# Nanobody substitutions against a bacterial transglutaminase-like protein

A helical tryptophan, surrounded by aspartates and a few nonpolar side chains, marks this site on the target, a bacterial transglutaminase-like domain-containing protein.

Target sequence: MLVRKRHPTAADLGLTAEEARLLRPLSTPWRIQEFLVGLSANFEDQGDTLRSVRGVLRHRRAHCIEAAFTAACALWLHGEPPLLMDLVAKGDSDHVIALFRRNGCWGAISKSNHVWLRWRDPVYRNLRELAMSYFHEYANDDRRKTLRTHSDAVDLRQFDIEDWVTNEDDCWDVGAALDDAPHHRLITPAQTRTLMPRDDMEMRADDLVQYESADRKRARRY

Starting nanobody: EVQLVESGGGLVQPGRSLTLSCAASGFTIEGYSMGWYRQAPGKQRELVALIFLKRITYADSVKGRFTISRDNAKNSIYLQMNSLRPEDTALYYCAKGKFLGRRTDPPDMQYWGQGTQVTVSS

Predicted complex (target, then binder):
């Protein structure tokens, strides 16, 4: 039974006993964040995947969207709505975060190789404030600040469990829905034209990554 | 390594048809925006058609005459061009966009093919 007034069981979410054992201890947003930070990065060269929660738990690796599905599932298992937000950039990769609320304010669970695009304490009065908290550090290798829009909160309860939790294949329909969600402009075209580039110290800080590899350019992109 | 190989261009008379193909390797096309762009001599590269999952975008100038399609099993996209006009003469490029993003502007495309020439001559 998937009703708001009580949280779903692991069985309601289609989870196996082993999957439930992994997620049940993740009873706070911070514990979920710590779990996701402990997963490997998904550096696939053959093309990107869009694994379900089951796929993530099986492979123990995730890129940002896959981690967001897992976070949303863990939030839902513990009685919070499974909400995502899409952050859309120009000339740079997009990013997806999982949302939670405390005392009327928004926070975020976010897996990223960079220090800048990670956890946000629930201190933001609205989604625009939360999205803007990433703005100055959301930049490409050309020193350009690239974040442009944020989506509405996308409630994953609109999908069947088989679409994003237990799916044995890539979750393309859910991915499409994130792109289709209404998005809101963070800055105007006039403001975009006057943005200053990141300075040398800001660019050097981007060298601090969680996942070190010989392919440093790829590692920095996550 | 990512490669995009276009084929099917040529010289045709106005009103005739051509089908362009783009075979992709080094990635699986399904989750990406994939598109056809064209560049006439002295002009900027412009969108012709883009496909992203179940969504399709056409340039106004080709709507109703051109059809983009995707075959995930063959990892390929196609452009069926009907009722060709002299102004359709251009070098036609296949392009790979970002993962899970509908971007149409040429600077947002990650990889380009070498192009295939289409010439429509009366």
């Amino acid at each position: 039974m998937l009703v708001r007034k009580r949280h779903p069981t692991a069985a309601d979410l289609g989870l196996t006993a082993e999957e439930a054992r992994l997620l049940r201890p993740l009873s706070t947003p911070w514990r979920i964040q710590e779990f996701l930070v402990g997963l490997s990065a998904n550096f696939e060269d053959q093309g990107d995947t869009l694994r379900s929660v089951r796929g993530v738990l099986r492979h123990r690796r995730a890129h940002c969207i896959e981690a967001a599905f897992t976070a949303a599932c863990a939030l839902w298992l513990h009685g919070e709505p499974p909400l995502l937000m899409d952050l859309v950039a120009k000339g740079d990769s997009d990013h997806v975060i999982a949302l939670f609320r405390r005392n009327g304010c928004w926070g975020a669970i976010s897996k990223s190789n960079h220090v800048w695009l990670r956890w946000r304490d629930p201190v933001y009065r609205n989604l625009r404030e939360l999205a803007m908290s990433y703005f100055h550090e959301y930049a490409n290798d050309d020193r350009r600040k690239t974040l442009r829009t944020h989506s509405d909160a996308v409630d994953l309860r609109q999908f069947d469990i088989e679409d994003w939790v237990t799916n044995e294949d890539d979750c393309w329909d859910v991915g499409a829905a994130l792109d289709d969600a209404p998005h809101h402009r963070l800055i105007t075209p006039a403001q975009t034209r006057t943005l200053m580039p990141r300075d040398d110290m800001e660019m050097r800080a981007d060298d601090l990554v969680q996942y070190e590899s010989a392919d440093r350019k790829r590692a920095r992109r996550y | 390594e990512v490669q995009l190989v276009e084929s099917g261009g040529g010289l045709v008379q106005p009103g005739r048809s051509l089908t362009l193909s783009c075979a992709a390797s080094g990635f699986t096309i399904e989750g990406y925006s994939m598109g056809w762009y064209r560049q006439a001599p002295g002009k900027q590269r412009e969108l012709v058609a883009l496909i992203f999952l179940k969504r399709i975008t056409y340039a106004d100038s080709v709507k109703g005459r051109f059809t983009i399609s995707r075959d995930n099993a063959k990892n390929s996209i196609y452009l069926q061009m009907n009722s060709l006009r002299p102004e359709d003469t251009a070098l036609y490029y296949c392009a790979k966009g970002k993962f899970l993003g509908r971007r149409t502007d040429p600077p947002d495309m990650q990889y380009w093919g070498q192009g295939t020439q289409v010439t429509v001559s009366s």

Residues are numbered sequentially along each chain, not by an antibody scheme. All structures and outcomes here are computed, and none comes from an experiment.

## L100F

Problem: What happens when the binder's Leu100, in CDR3, becomes phenylalanine?

Solution: L100F is predicted to be very harmful and is dropped. The leucine rests against target Leu50, Trp172 and Gly175. The candidate cannot be placed reliably, so no new contacts explain the result.

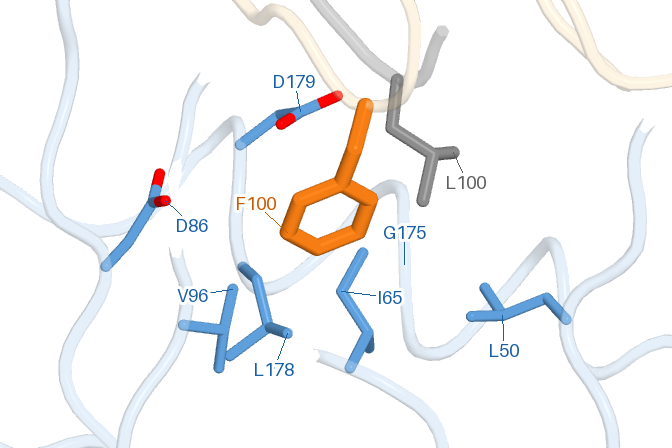
L100F, with the old side chain gray, the new one orange and target residues, including Leu50, Ile65 and Gly175, blue. The close-ups each come from a single predicted structure, whose polar contacts are dashed; the discussion ignores those that don't recur across predictions.

## R103M

Problem: How does methionine fare in place of the binder's Arg103, in CDR3?

Solution: The calculation favors R103M, and it is kept. A salt bridge to target Asp94 gives way to light contact with target Val88 and Ala89, while binder Lys98 settles against Asp94. A flexible, nonpolar side chain may suit this strand surface better.

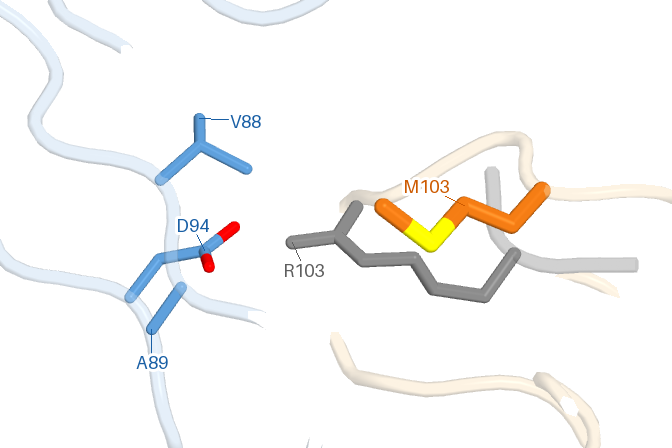
R103M beside target Val88, Ala89 and Asp94.

## F52L and D108N

Problem: What if binder Phe52 in CDR2 becomes leucine and Asp108 in CDR3 becomes asparagine?

Solution: The pair is strongly disfavored against the best design so far. Phe52 lies against target Asp179, and Asp108 forms a salt bridge with target Lys90. Losing either could matter, but the candidate has no dependable pose and the effects cannot be separated.

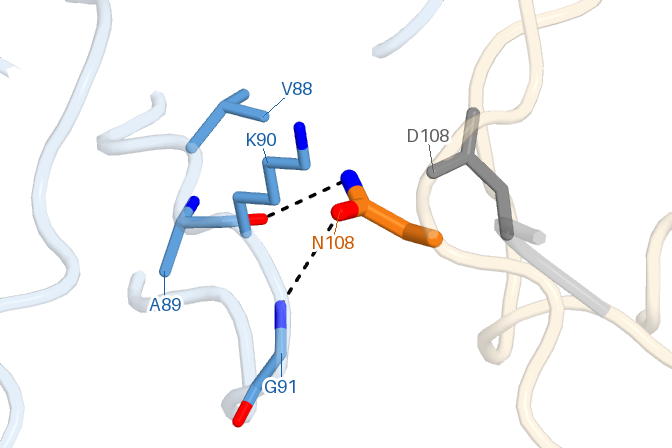
D108N near target Lys90 and Gly91.

## E30Y and G31F

Problem: What do aromatic rings do at the binder's CDR1 positions 30 and 31?

Solution: E30Y with G31F is predicted to do great harm, and neither stays. Glu30 lies against target Trp172 and hydrogen-bonds to it, while Gly31 grazes it. The rings may crowd that tryptophan, although their placement is uncertain.

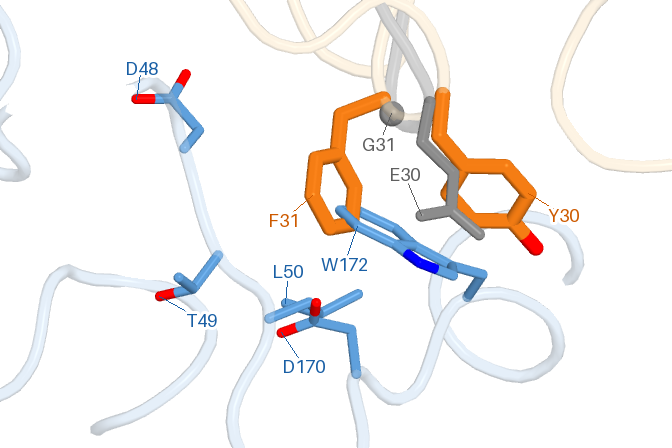
E30Y and G31F, laid onto the earlier pose, near target Asp48 and Trp172.

## K98P

Problem: How does proline compare with the binder's Lys98, in CDR3?

Solution: K98P is predicted to be helpful and joins R103M. Lysine's salt bridge to target Asp94 and hydrogen bond to the Ala89 backbone give way to proline's contact with target Asp92. Binder Phe99 gains a backbone hydrogen bond to target Ser93, so proline may stiffen the loop in a useful shape.

Elsewhere, binder Lys54 meets target Ala176, binder Arg55 switches its salt bridge from target Asp180 to Asp179, and binder Leu53 and Leu100 leave target Trp172.

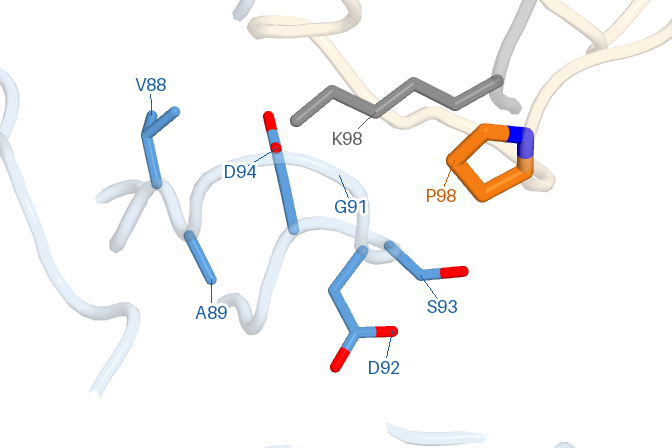
K98P with target Ala89, Asp92, Ser93 and Asp94.

## G31D

Problem: What follows when the binder's Gly31 alone becomes aspartate?

Solution: The calculation heavily disfavors G31D, so glycine stays. It sits just within reach of target Trp172, and the candidate yields no trustworthy pose. There may be little room for a side chain, or CDR1 may need glycine's flexibility.

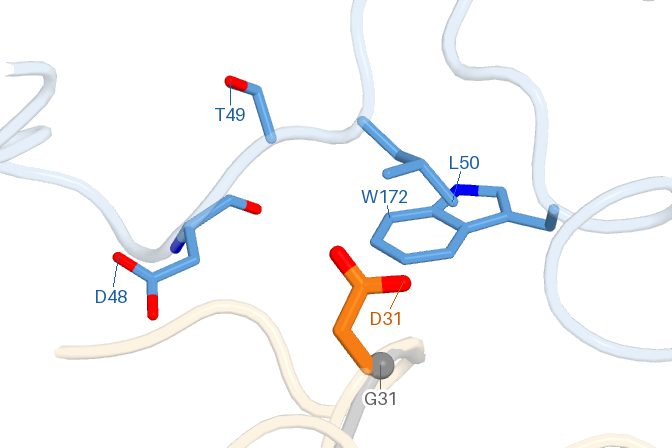
G31D, laid onto the earlier pose, near target Asp48 and Trp172.

## D108Q

Problem: What is the effect of glutamine at the binder's Asp108?

Solution: D108Q is predicted to be very harmful and is set aside. Aspartate pairs with target Lys90 and touches Gly91, whereas the candidate cannot be positioned with confidence. Both amides tried here remove the charge, which suggests that the salt bridge matters.

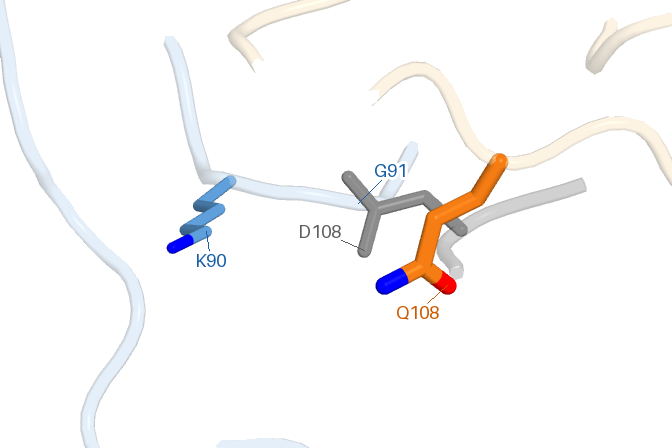
D108Q beside target Lys90 and Gly91.

## K54R and L100F

Problem: What if binder Lys54 in CDR2 becomes arginine while Leu100 becomes phenylalanine?

Solution: The pair is favored by the calculation, and both are carried forward. Arg54 keeps lysine's salt bridge to target Asp173 and its contact with Ala176, and also bridges to Asp180. Phe100 retains contact with target Ile65 and a backbone hydrogen bond with Asp94, while trading Leu50 for packing against Asp94, Gly175 and Leu178.

L100F alone is strongly disfavored in the starting sequence, so its effect seems to depend on context, or K54R offsets it. Neither substitution can take sole credit.

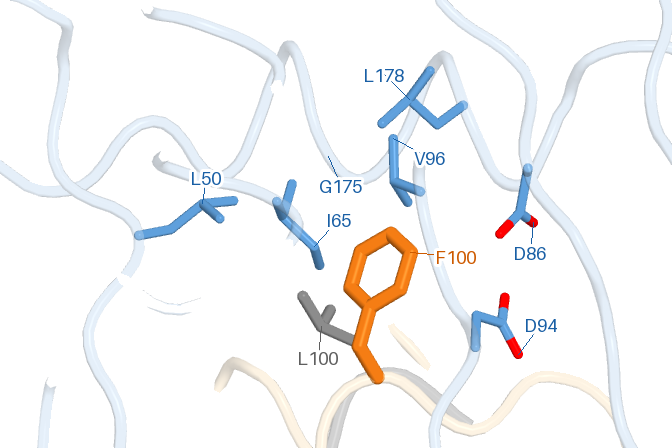
L100F among target Ile65, Asp94, Gly175 and Leu178.

## F27Y and F99N

Problem: How does the binder respond to tyrosine for Phe27 in CDR1 and asparagine for Phe99 in CDR3?

Solution: Together they are predicted to be very harmful, and both are dropped. Asn99 keeps the backbone hydrogen bond to target Ser93 and meets Arg221, but lacks the ring's packing against Asp48, His63 and Trp172. Tyr27 loses only faint contact with target Gln46 and Gly47.

Binder Tyr32 also loses its bond to the target Asp48 backbone, and binder Arg54 its bridge to target Asp173. The missing ring is the likelier cause, though it is not isolated here.

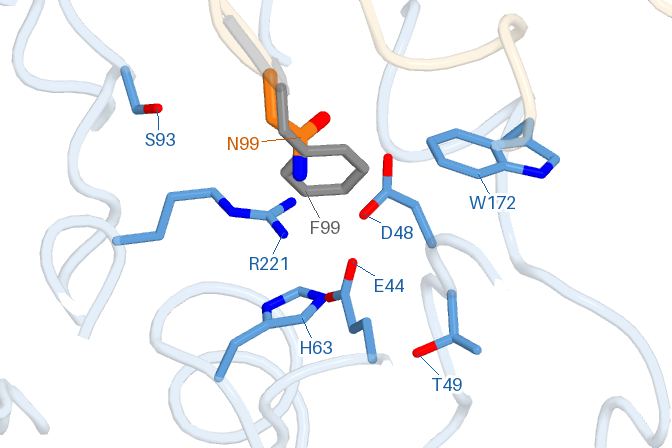
F99N with target Asp48, His63, Trp172 and Arg221.

## R54Y and D105G

Problem: What comes of replacing binder Arg54 with tyrosine and Asp105, in CDR3, with glycine?

Solution: This candidate is disfavored, and the best design so far stands. Tyr54 still touches target Ala176, but offers a hydrogen bond to Asp173 in place of salt bridges to Asp173 and Asp180. Gly105 gives up the bridge to target Lys90. Lost charge pairing at either position could account for the result.

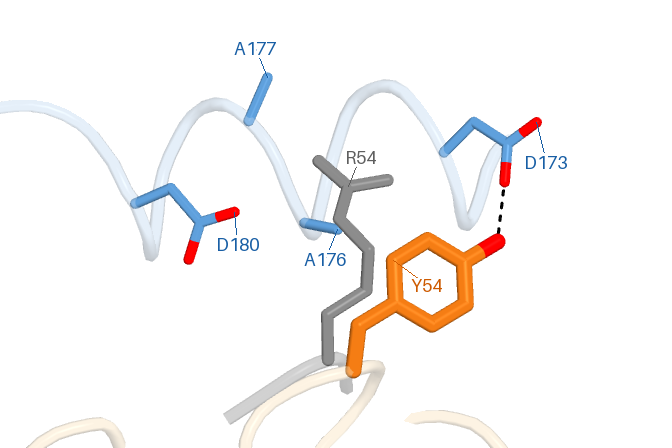
R54Y facing target Asp173, Ala176 and Asp180.

## F100I

Problem: How does isoleucine compare with the binder's Phe100?

Solution: F100I is strongly disfavored, so phenylalanine remains. Isoleucine keeps the contact with target Ile65 and the backbone bond with Asp94, but loses packing against Asp94, Gly175 and Leu178. Binder Arg102 also loses its backbone hydrogen bond to target Asp94. The smaller, branched side chain probably underfills the space in this version of the loop.

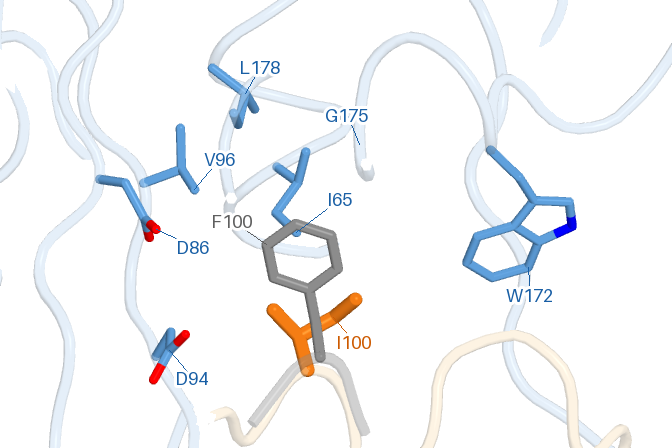
F100I among target Ile65, Asp94, Gly175 and Leu178.

## T28L and Y111K

Problem: What happens with leucine at binder Thr28 in CDR1 and lysine at Tyr111 in CDR3?

Solution: The pair is predicted to be harmless, with no clear gain, and is not kept. Position 28 loses its backbone hydrogen bond with target Gln46, and position 111 has no lasting target contact either way. That bond appears dispensable.

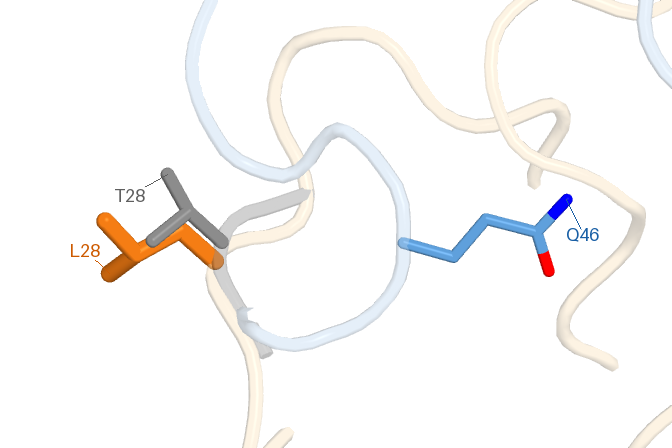
T28L near target Gln46.

## F99Q

Problem: What does glutamine do in place of the binder's Phe99?

Solution: F99Q is predicted to be harmful and is left out. Glutamine hydrogen-bonds to target Glu44 and preserves the backbone bond to Ser93, but gives up packing against Asp48, His63 and Trp172.

The binder's CDR1 contacts shift too. Thr28 and Tyr32 gain contacts with target Asp48, while Thr28, Glu30 and Tyr32 lose hydrogen bonds to target Gln46, Trp172 and the Asp48 backbone, respectively. The new contacts apparently cannot replace the ring.

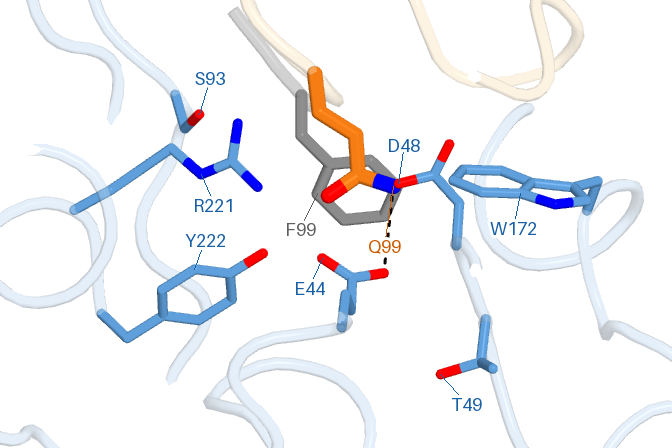
F99Q with target Glu44, Asp48, Ser93 and Trp172.

## F100N

Problem: How does asparagine fare at the binder's Phe100?

Solution: The calculation disfavors F100N by a wide margin, and it is discarded. Asparagine hydrogen-bonds to target Asp94 and the Ala89 backbone, but leaves Ile65, Gly175 and Leu178. Binder Phe99 also loses target Asp48 and His63, although binder Tyr32 and Leu53 gain packing. Hydrogen bonds seem a poor exchange for nonpolar contact here.

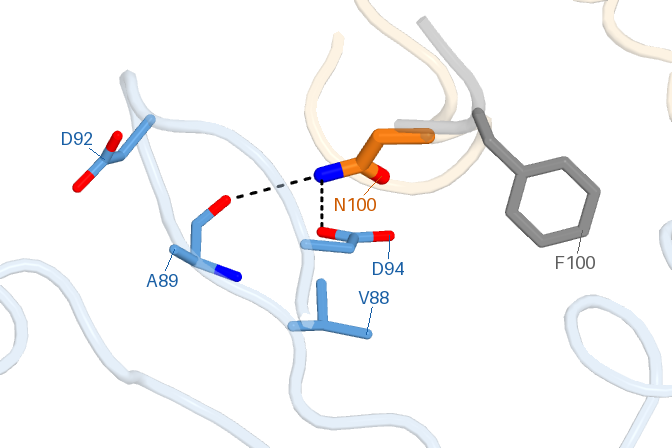
F100N, with the old binder laid onto the new pose, near target Ala89 and Asp94.

## The resulting design

The best design overall carries K54R, K98P, L100F and R103M. The calculation strongly favors it over the start and models its interface with confidence.

Final sequence: EVQLVESGGGLVQPGRSLTLSCAASGFTIEGYSMGWYRQAPGKQRELVALIFLRRITYADSVKGRFTISRDNAKNSIYLQMNSLRPEDTALYYCAKGPFFGRMTDPPDMQYWGQGTQVTVSS

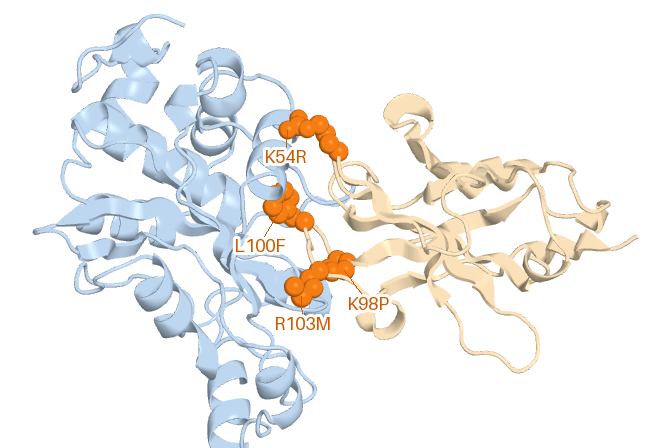
The whole final complex, with the target pale blue, the binder pale orange and side chains that differ from the start as orange spheres.

## What this target wants from a binder

The predictions favor an aromatic center in CDR3, with binder Phe99 against target Asp48, His63 and Trp172, and binder Phe100 against target Ile65, Gly175 and Leu178. The latter is favored only alongside the other retained substitutions. Nearby, proline at binder position 98 and methionine at 103 are preferred to positive residues, despite the acidic site.

Around this center, the predictions favor specific charge pairs. Binder Arg54, Arg55 and Arg102 meet the target helix bearing Asp173, Asp179 and Asp180, while binder Asp105 and Asp108 meet target Lys90.

In the binder, they argue against amides at 99, 100 or 108, isoleucine at 100 and aspartate at 31. Rings at 30 and 31, and uncharged residues at 54 and 105, are also disfavored, though tested only as pairs.